The target is the ribonuclease P protein component from a Gammaproteobacteria bacterium.

Target sequence: MHDSQEQKLEFQLPKRCRLTGSAQFGAVFSQHKKVSNRHFRILVRYKHDQSDSRIGIIVSRRVSRKAVNRNRIKRQLREAFRLNRHKLKNMDLIVIAHRICETATNDELSGSVIKLLRKLES

Starting nanobody, numbered sequentially along the chain: EVQLVESGGGLVQAGGSLRLSCAASGFTISNYDAYWYRQAPGKEREWVAAIFVEEDKIYADSVKGRFTISRDNSKNTVYLQMNSLKPEDTAVYYCNVGDFSDEFGDDDYWGQGTQVTVSS

Structure prediction before any mutation:
Amino acid sequence: MHDSQEQKLEFQLPKRCRLTGSAQFGAVFSQHKKVSNRHFRILVRYKHDQSDSRIGIIVSRRVSRKAVNRNRIKRQLREAFRLNRHKLKNMDLIVIAHRICETATNDELSGSVIKLLRKLES
Amino acid sequence: EVQLVESGGGLVQAGGSLRLSCAASGFTISNYDAYWYRQAPGKEREWVAAIFVEEDKIYADSVKGRFTISRDNSKNTVYLQMNSLKPEDTAVYYCNVGDFSDEFGDDDYWGQGTQVTVSS
């Protein structure tokens, strides 16, 4: 097994599973359902083609002025999605962080978003 | 009755500016994420800008740097300041909120919008 590159690719969130650009974000904003809790809200657009689910993440400066902290929050969200995306079918997600995420621990962030992702499982 | 009413459109020459208003009644708009969309003749409606409950703002690439979304909670109104207008910005502009189908019914909620026409 060519393990280091294949394992690295398997654990990274591929670019095809990330929402990129205004058109993809705009499509979700134009037509979606919403689930939320104290840490996050998730906008969900269901697709009818058999394509991979994709995630977009919004963590603004109002959540944290420190880029390292915003990147910490984004990393937790990407990792939770990467590990759970096999349970999510044909959807584009935008995850929007609430201000309370600024002081949340990594375990709190991960557990919170996983609870929301479970509401989206078919 | 719940309403969003767009206004402020008009005819303007390329390079000009307009400010659109989206006045909400029957609910408090600051409790919702709000969006501007536009639809040119013969084209599908496209998203333009968003302002979130937390007051963060994002824009479509085609308008970034030229348009600014804002909200005045005392007037229950969302605005779109459009600068450096181009003929391709010609469209009917609409506003909407993110939870509309659950809060306001399943009917297609797109009002009449406000026409923006940019002449070359």
């Amino acid at each position: 097994m060519h393990d280091s590159q294949e394992q690295k690719l398997e654990f990274q969130l591929p670019k095809r599973c990330r929402l990129t650009g205004s058109a993809q974000f705009g499509a979700v904003f134009s037509q979606h359902k919403k689930v939320s809790n104290r840490h996050f809200r998730i906008l969900v657009r269901y697709k009818h083609d058999q394509s991979d689910s994709r995630i977009g993440i919004i963590v603004s400066r109002r959540v944290s002025r420190k880029a390292v902290n915003r990147n910490r929050i984004k990393r937790q969200l990407r990792e939770a999605f990467r590990l759970n995306r096999h349970k999510l079918k044909n959807m584009d997600l935008i995850v929007i962080a609430h201000r309370i995420c600024e002081t949340a621990t990594n375990d709190e962030l991960s557990g919170s978003v996983i609870k929301l992702l479970r509401k989206l499982e078919s | 009755e719940v309403q969003l009413v767009e206004s402020g459109g008009g005819l303007v020459q390329a390079g000009g500016s307009l400010r659109l208003s989206c006045a909400a009644s029957g609910f408090t708009i600051s409790n919702y994420d709000a969006y501007w969309y536009r639809q040119a003749p013969g084209k599908e409606r496209e998203w333009v800008a968003a302002i979130f409950v937390e007051e963060d703002k994002i824009y479509a690439d085609s308008v970034k740097g030229r348009f600014t979304i804002s909200r005045d909670n005392s007037k229950n109104t969302v605005y779109l300041q459009m600068n450096s207008l181009k003929p391709e910005d010609t469209a009917v502009y609409y506003c909407n909120v993110g939870d509309f189908s659950d809060e306001f019914g399943d009917d297609d909620y797109w009002g009449q919008g406000t026409q923006v026409t940019v002449s070359s």

All structures and effects described here come from computation, not from experiment.

The first variant carries E54K in CDR2, where the nanobody's E54 forms a salt bridge with target R41 and a backbone hydrogen bond with target R62. The predicted consequence is that binding worsens, so the starting design remains the reference. The variant cannot be placed on the target with confidence, leaving no new contacts to read. The likely trouble is that the change gives up an ion pair and brings a positive charge close to two arginines.

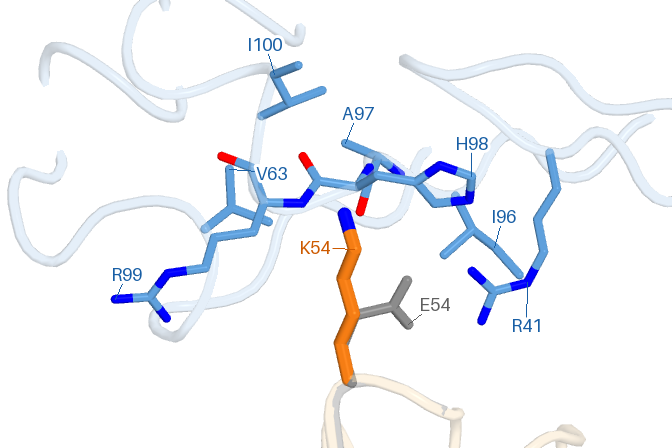
E54K laid onto the reference pose near target R41, I96 and H98, with the old side chain in gray, the new one in orange and target residues in blue. Only one of the repeated predictions is pictured each time, with dashes for its possible hydrogen bonds; only those that persist from model to model count as bonds in the text.

F52H alters a CDR2 phenylalanine that rests against the target's F29, I58 and I96. In the prediction, this destabilizes the complex, and the change is dropped. No reliable pose emerges. Those three partners make a purely hydrophobic patch, and histidine, smaller and more polar, probably covers it less well while burying nitrogens that would prefer water.

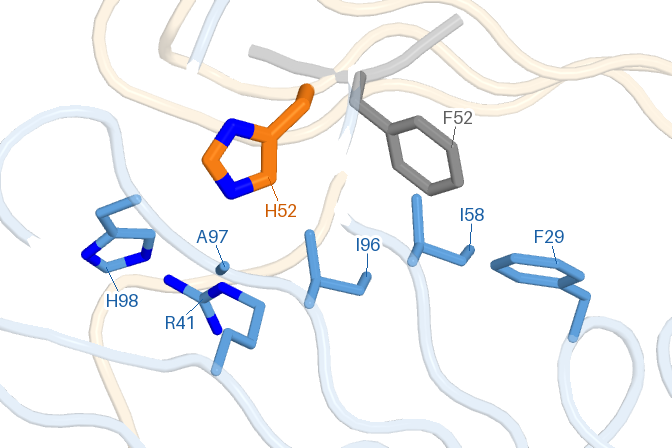
F52H beside target F29, I58 and I96.

E54I replaces the glutamate that pairs with target R41, this time with an uncharged, branched side chain. It would seem to leave predicted affinity lower, and the reference stands. Again the model settles on no convincing arrangement. Since isoleucine and lysine both do worse here, repulsion alone cannot be the explanation. What both lack is the carboxylate, which suggests that the salt bridge itself matters.

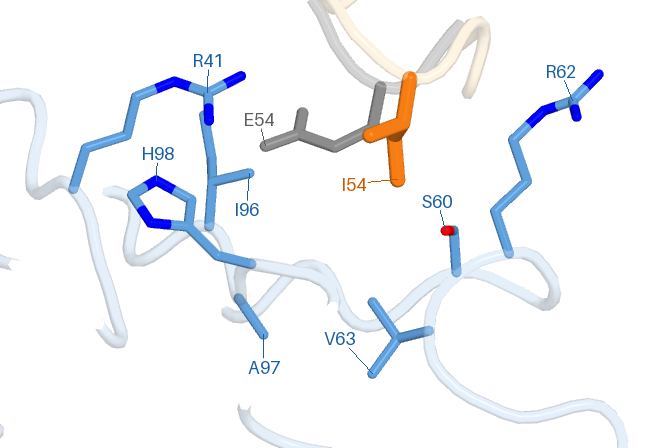
E54I laid onto the reference pose, with target R41, S60 and R62 among the residues shown.

Next door in CDR2, V53M lengthens a valine that only grazes target R41. Here predicted binding improves, and the variant becomes the reference. M53 now packs against R41. Nearby, the nanobody's E55 gains a salt bridge with target R62, while E54 loses its backbone hydrogen bond to that residue. An arginine offers a long aliphatic stem as well as a charge, and a flexible methionine can plausibly lie along it where valine falls short.

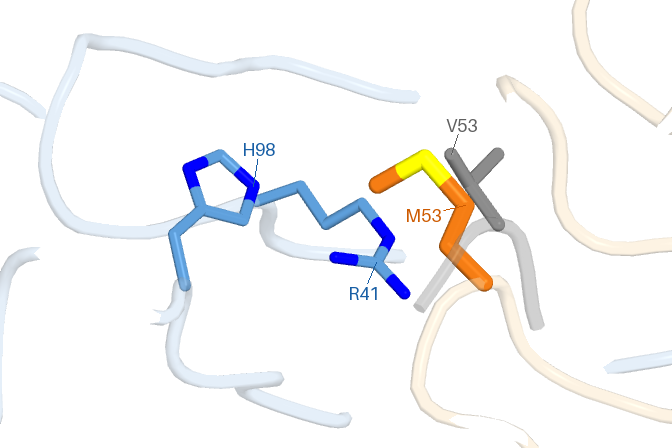
V53M with target R41 and H98.

Y59G removes a CDR2 tyrosine that makes only glancing contact with target S22. The computed outcome is a less stable complex, so Y59 stays. The variant has no trustworthy pose, and so slight a contact hardly explains the loss. The tyrosine may instead support the nanobody's own structure at the end of CDR2, which glycine would loosen.

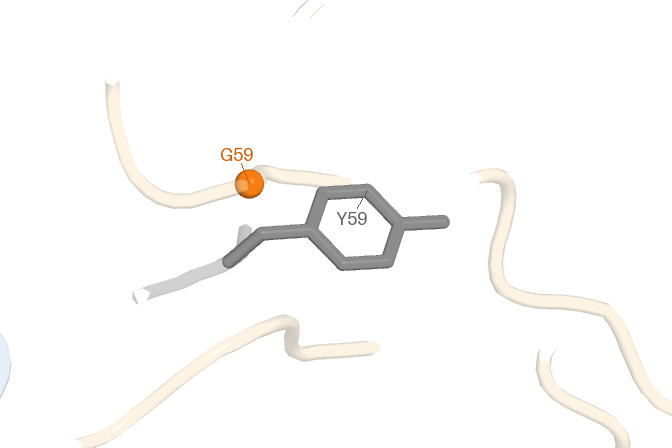
Y59G, with no target residue close enough to be drawn.

I58G strips the side chain from the nanobody's I58, which leans on F29 in a target helix. This appears to leave predicted affinity far lower, and it is not kept. The model no longer finds a dependable binding mode. Target F29 is surrounded by the nanobody's Y35, W47, F52 and I58, so glycine probably opens a hole in that hydrophobic enclosure, besides making the backbone more flexible.

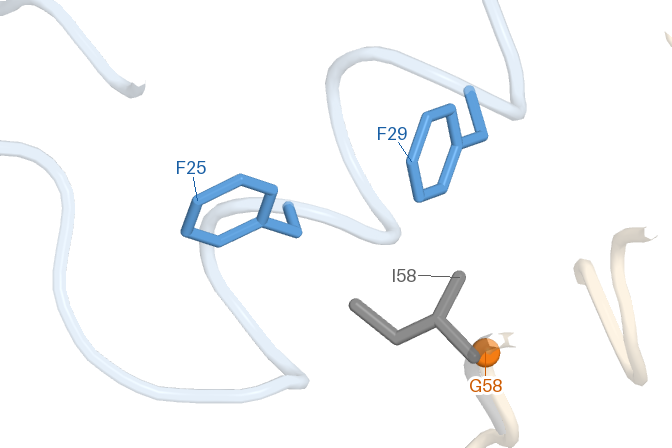
I58G laid onto the reference pose, next to target F25 and F29.

In CDR3, D99Y replaces an aspartate that formed a salt bridge with target K34 in the starting model but only brushes it in the current reference. Predicted binding improves greatly, and this variant takes over as the reference, with M53 retained. Y99 itself still scarcely touches K34, and the new contacts belong to its neighbours. F100 packs against target S36, and S101 makes two hydrogen bonds with S36, one of them backbone to backbone. The effect therefore looks indirect: the tyrosine may hold CDR3 in a shape that fits along this target strand.

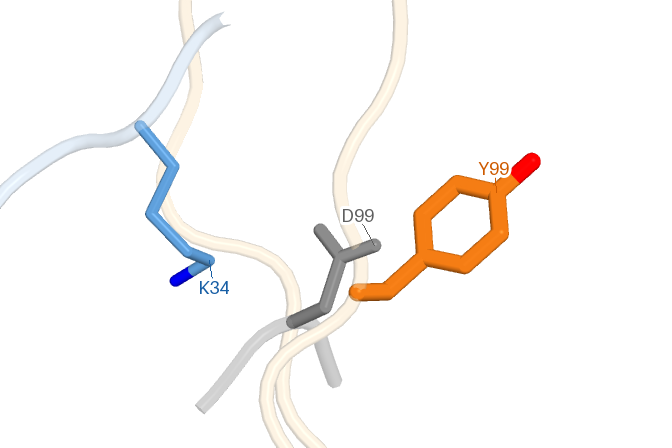
D99Y beside target K34.

F104I changes a CDR3 residue with a broad footprint, covering target K33, K34, V35, V44, Y46 and L120. The modelled complex is stabilized, and I104 joins M53 and Y99 in the new reference. The isoleucine keeps K33, V35 and L120, gives up the other three and reaches K119 in a target helix. The nanobody's F100 also comes to rest on target V35. Against that, its I58 loses contact with target F25, and its D107 loses a backbone hydrogen bond with target K34. The contacts alone do not make the gain obvious, but a compact hydrophobic side chain may sit more comfortably between strand and helix and let the loop settle.

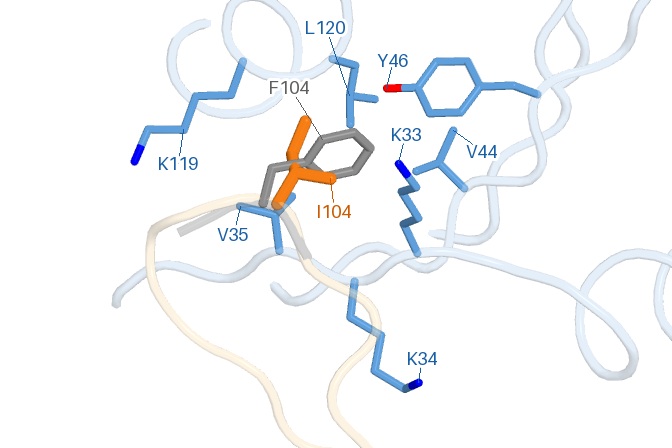
F104I among target K33, K34, V35, V44, Y46, K119 and L120.

E103M swaps a CDR3 glutamate lying at the edge of contact with target K34 and V35. It would seem to leave predicted affinity about where it was, so the reference keeps E103. Methionine is just as loosely engaged with those two residues, and the only addition is some distance away, where framework Y37 packs against target S30. This side chain apparently contributes little, whether charged or hydrophobic.

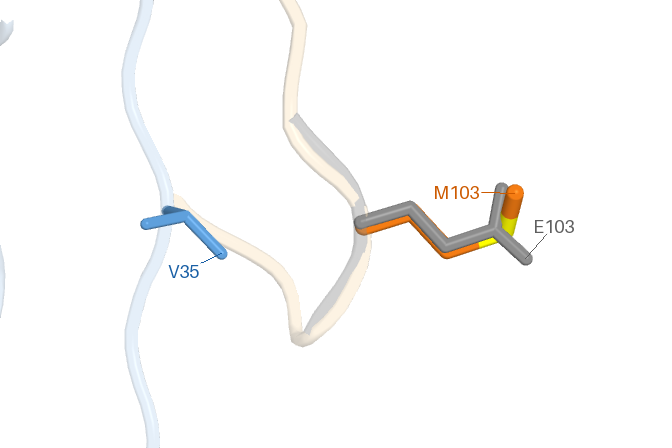
E103M near target V35.

F52Y adds a hydroxyl to the CDR2 ring that sits on the target's F29, I58 and I96. Binding is predicted to worsen sharply, and F52 is retained. No credible pose is found. The hydroxyl probably has neither room nor a hydrogen-bonding partner in this patch. Together with the histidine result, this suggests that an aromatic ring is not enough and that the site prefers one with no polar atoms.

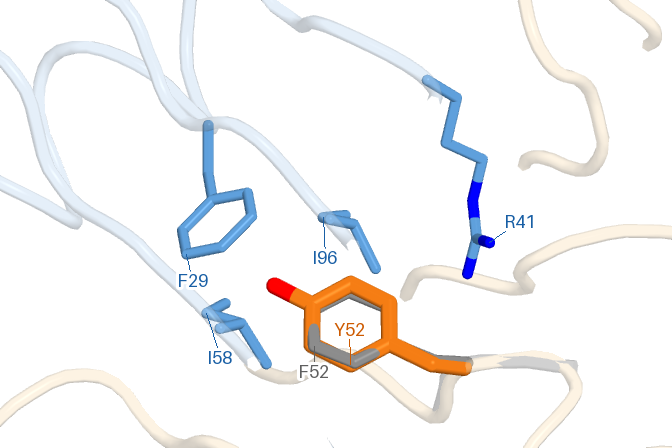
F52Y laid onto the reference pose, with target F29, R41, I58 and I96.

S101Y puts a large ring in place of the CDR3 serine that makes two hydrogen bonds with target S36. The prediction is a strongly destabilized complex, and the change is set aside. Y101 preserves the backbone-to-backbone bond but loses the second one. Elsewhere the nanobody's Y37 packs against target S30 and its D106 against target K33, evidently without making up the difference. Serine's small hydroxyl probably completes a close pairing with the strand that tyrosine is too bulky to reproduce.

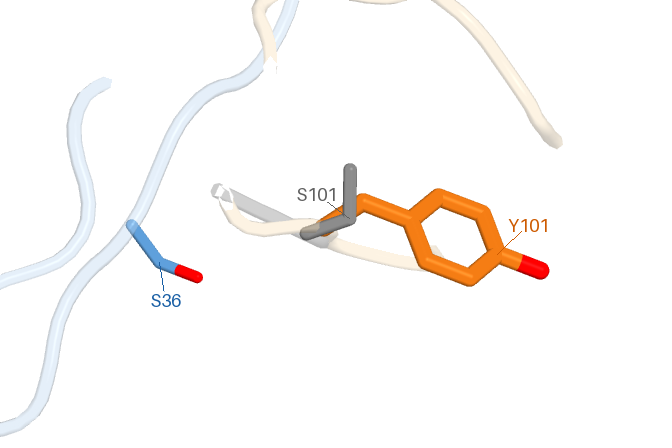
S101Y beside target S36.

F100D introduces an acid where a CDR3 phenylalanine lies across target K34, V35, S36, R41 and L43. Predicted affinity comes out far lower, so the reference is unchanged. The variant cannot be positioned with any certainty. A negative charge might look attractive next to a lysine and an arginine, but the ring seems to be using the nonpolar parts of those residues, along with V35 and L43. Aspartate cannot cover that surface and is costly to bury.

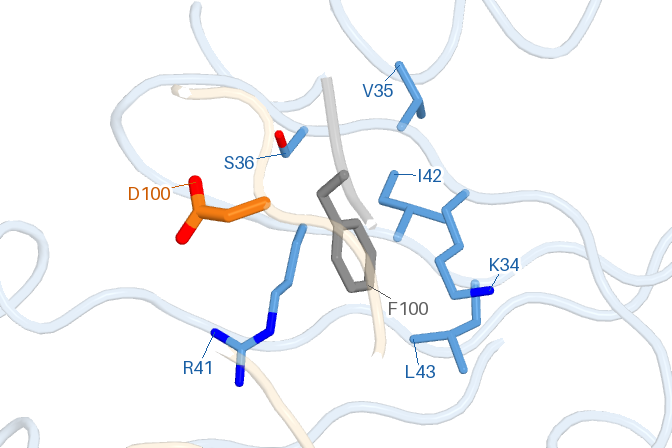
F100D laid onto the reference pose, over target K34, V35, S36, R41 and L43.

Y99G removes the CDR3 tyrosine side chain, which has only marginal contact with target K34. Modelled binding worsens greatly, and Y99 stays. Glycine remains at the fringe of K34, but F100 loses its packing on target V35 and S101 loses one hydrogen bond to target S36. If the earlier gain had come just from removing aspartate's charge, glycine should have served too. Tyrosine outperforms both, which supports the idea that its ring organizes the loop.

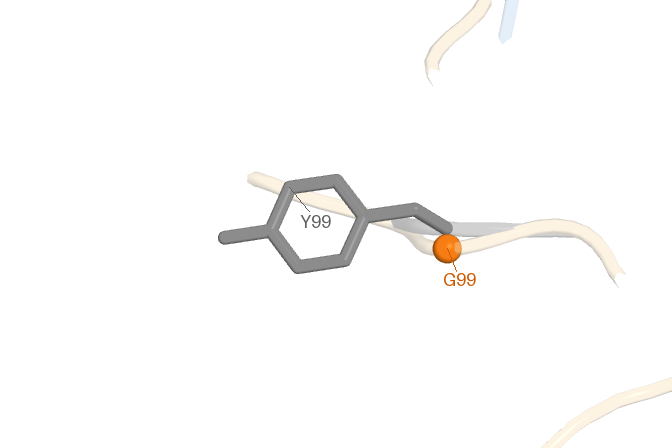
Y99G, with no target residue near enough to appear.

E55G takes away the CDR2 glutamate that forms a salt bridge with target R62. The computed stability of the complex is essentially unchanged, and the reference keeps E55. G55 has no persistent contact with the target, while framework Y37 again picks up target S30. R62 sits in a loop, and an ion pair there may be too exposed or mobile to count for much, unlike the one between E54 and target R41.

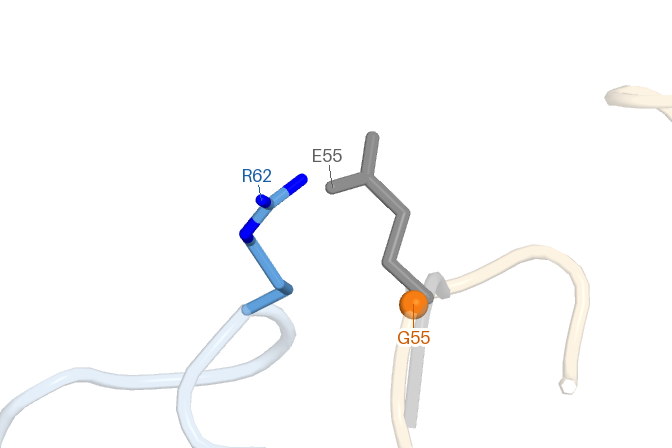
E55G beside target R62.

G105S adds a small side chain to a CDR3 glycine whose backbone is hydrogen-bonded to the backbone of target K34. It would seem that predicted affinity stays about the same, so G105 is kept. S105 makes the same bond, and the contact between framework Y37 and target S30 appears once more. Because the interaction runs through the main chain, there is apparently room for either residue.

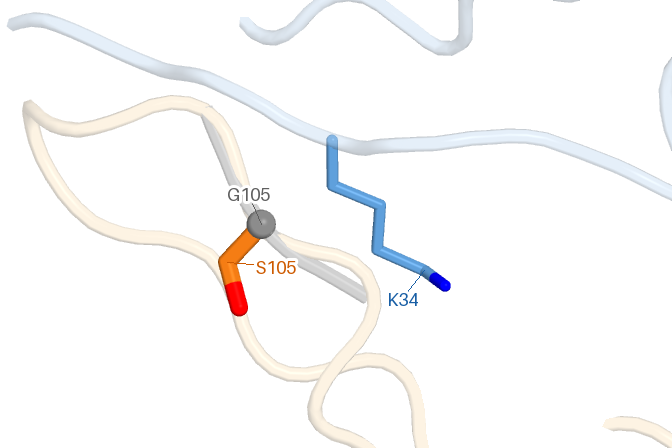
G105S beside target K34.

The best design overall carries V53M, D99Y and F104I. It has a confidently modelled interface and is predicted to bind far better than the starting nanobody.

Final sequence: EVQLVESGGGLVQAGGSLRLSCAASGFTISNYDAYWYRQAPGKEREWVAAIFMEEDKIYADSVKGRFTISRDNSKNTVYLQMNSLKPEDTAVYYCNVGYFSDEIGDDDYWGQGTQVTVSS

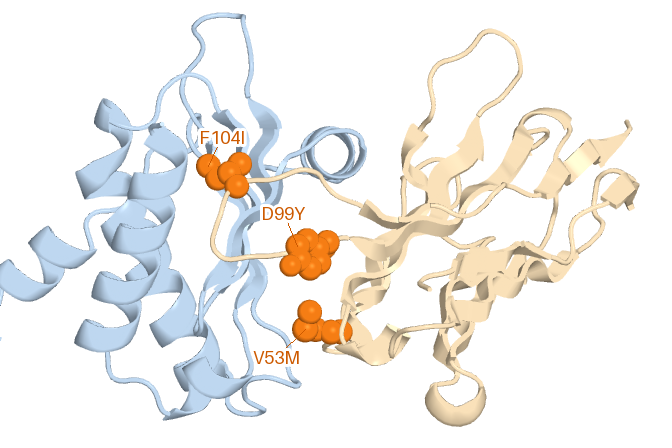
The final complex, with the target in pale blue, the nanobody in pale orange and the side chains that differ from the start as orange spheres.

The predictions favor a binder that covers the target's hydrophobic patch of F29, I58 and I96 with nonpolar side chains, here F52 and the nanobody's own I58, with Y35 and W47 also packing on F29. At target R41 they favor both charge and packing: an acid at nanobody position 54, alongside the salt bridge from D33, and a long hydrophobic residue such as methionine at 53. Along the target strand from K33 to S36, they favor a CDR3 with phenylalanine at 100, serine at 101 for hydrogen bonding, a compact hydrophobe such as isoleucine at 104, and tyrosine at 99, probably to shape the loop.

The changes to avoid, by these predictions, are polar rings at 52, loss of the acid at 54, an acid at 100, bulk at 101, and glycine at 58, 59 or 99, even though the last two positions hardly touch the target. Positions 55, 103 and 105 each tolerate the one substitution tried, which makes them the likeliest places to vary the nanobody at little predicted cost.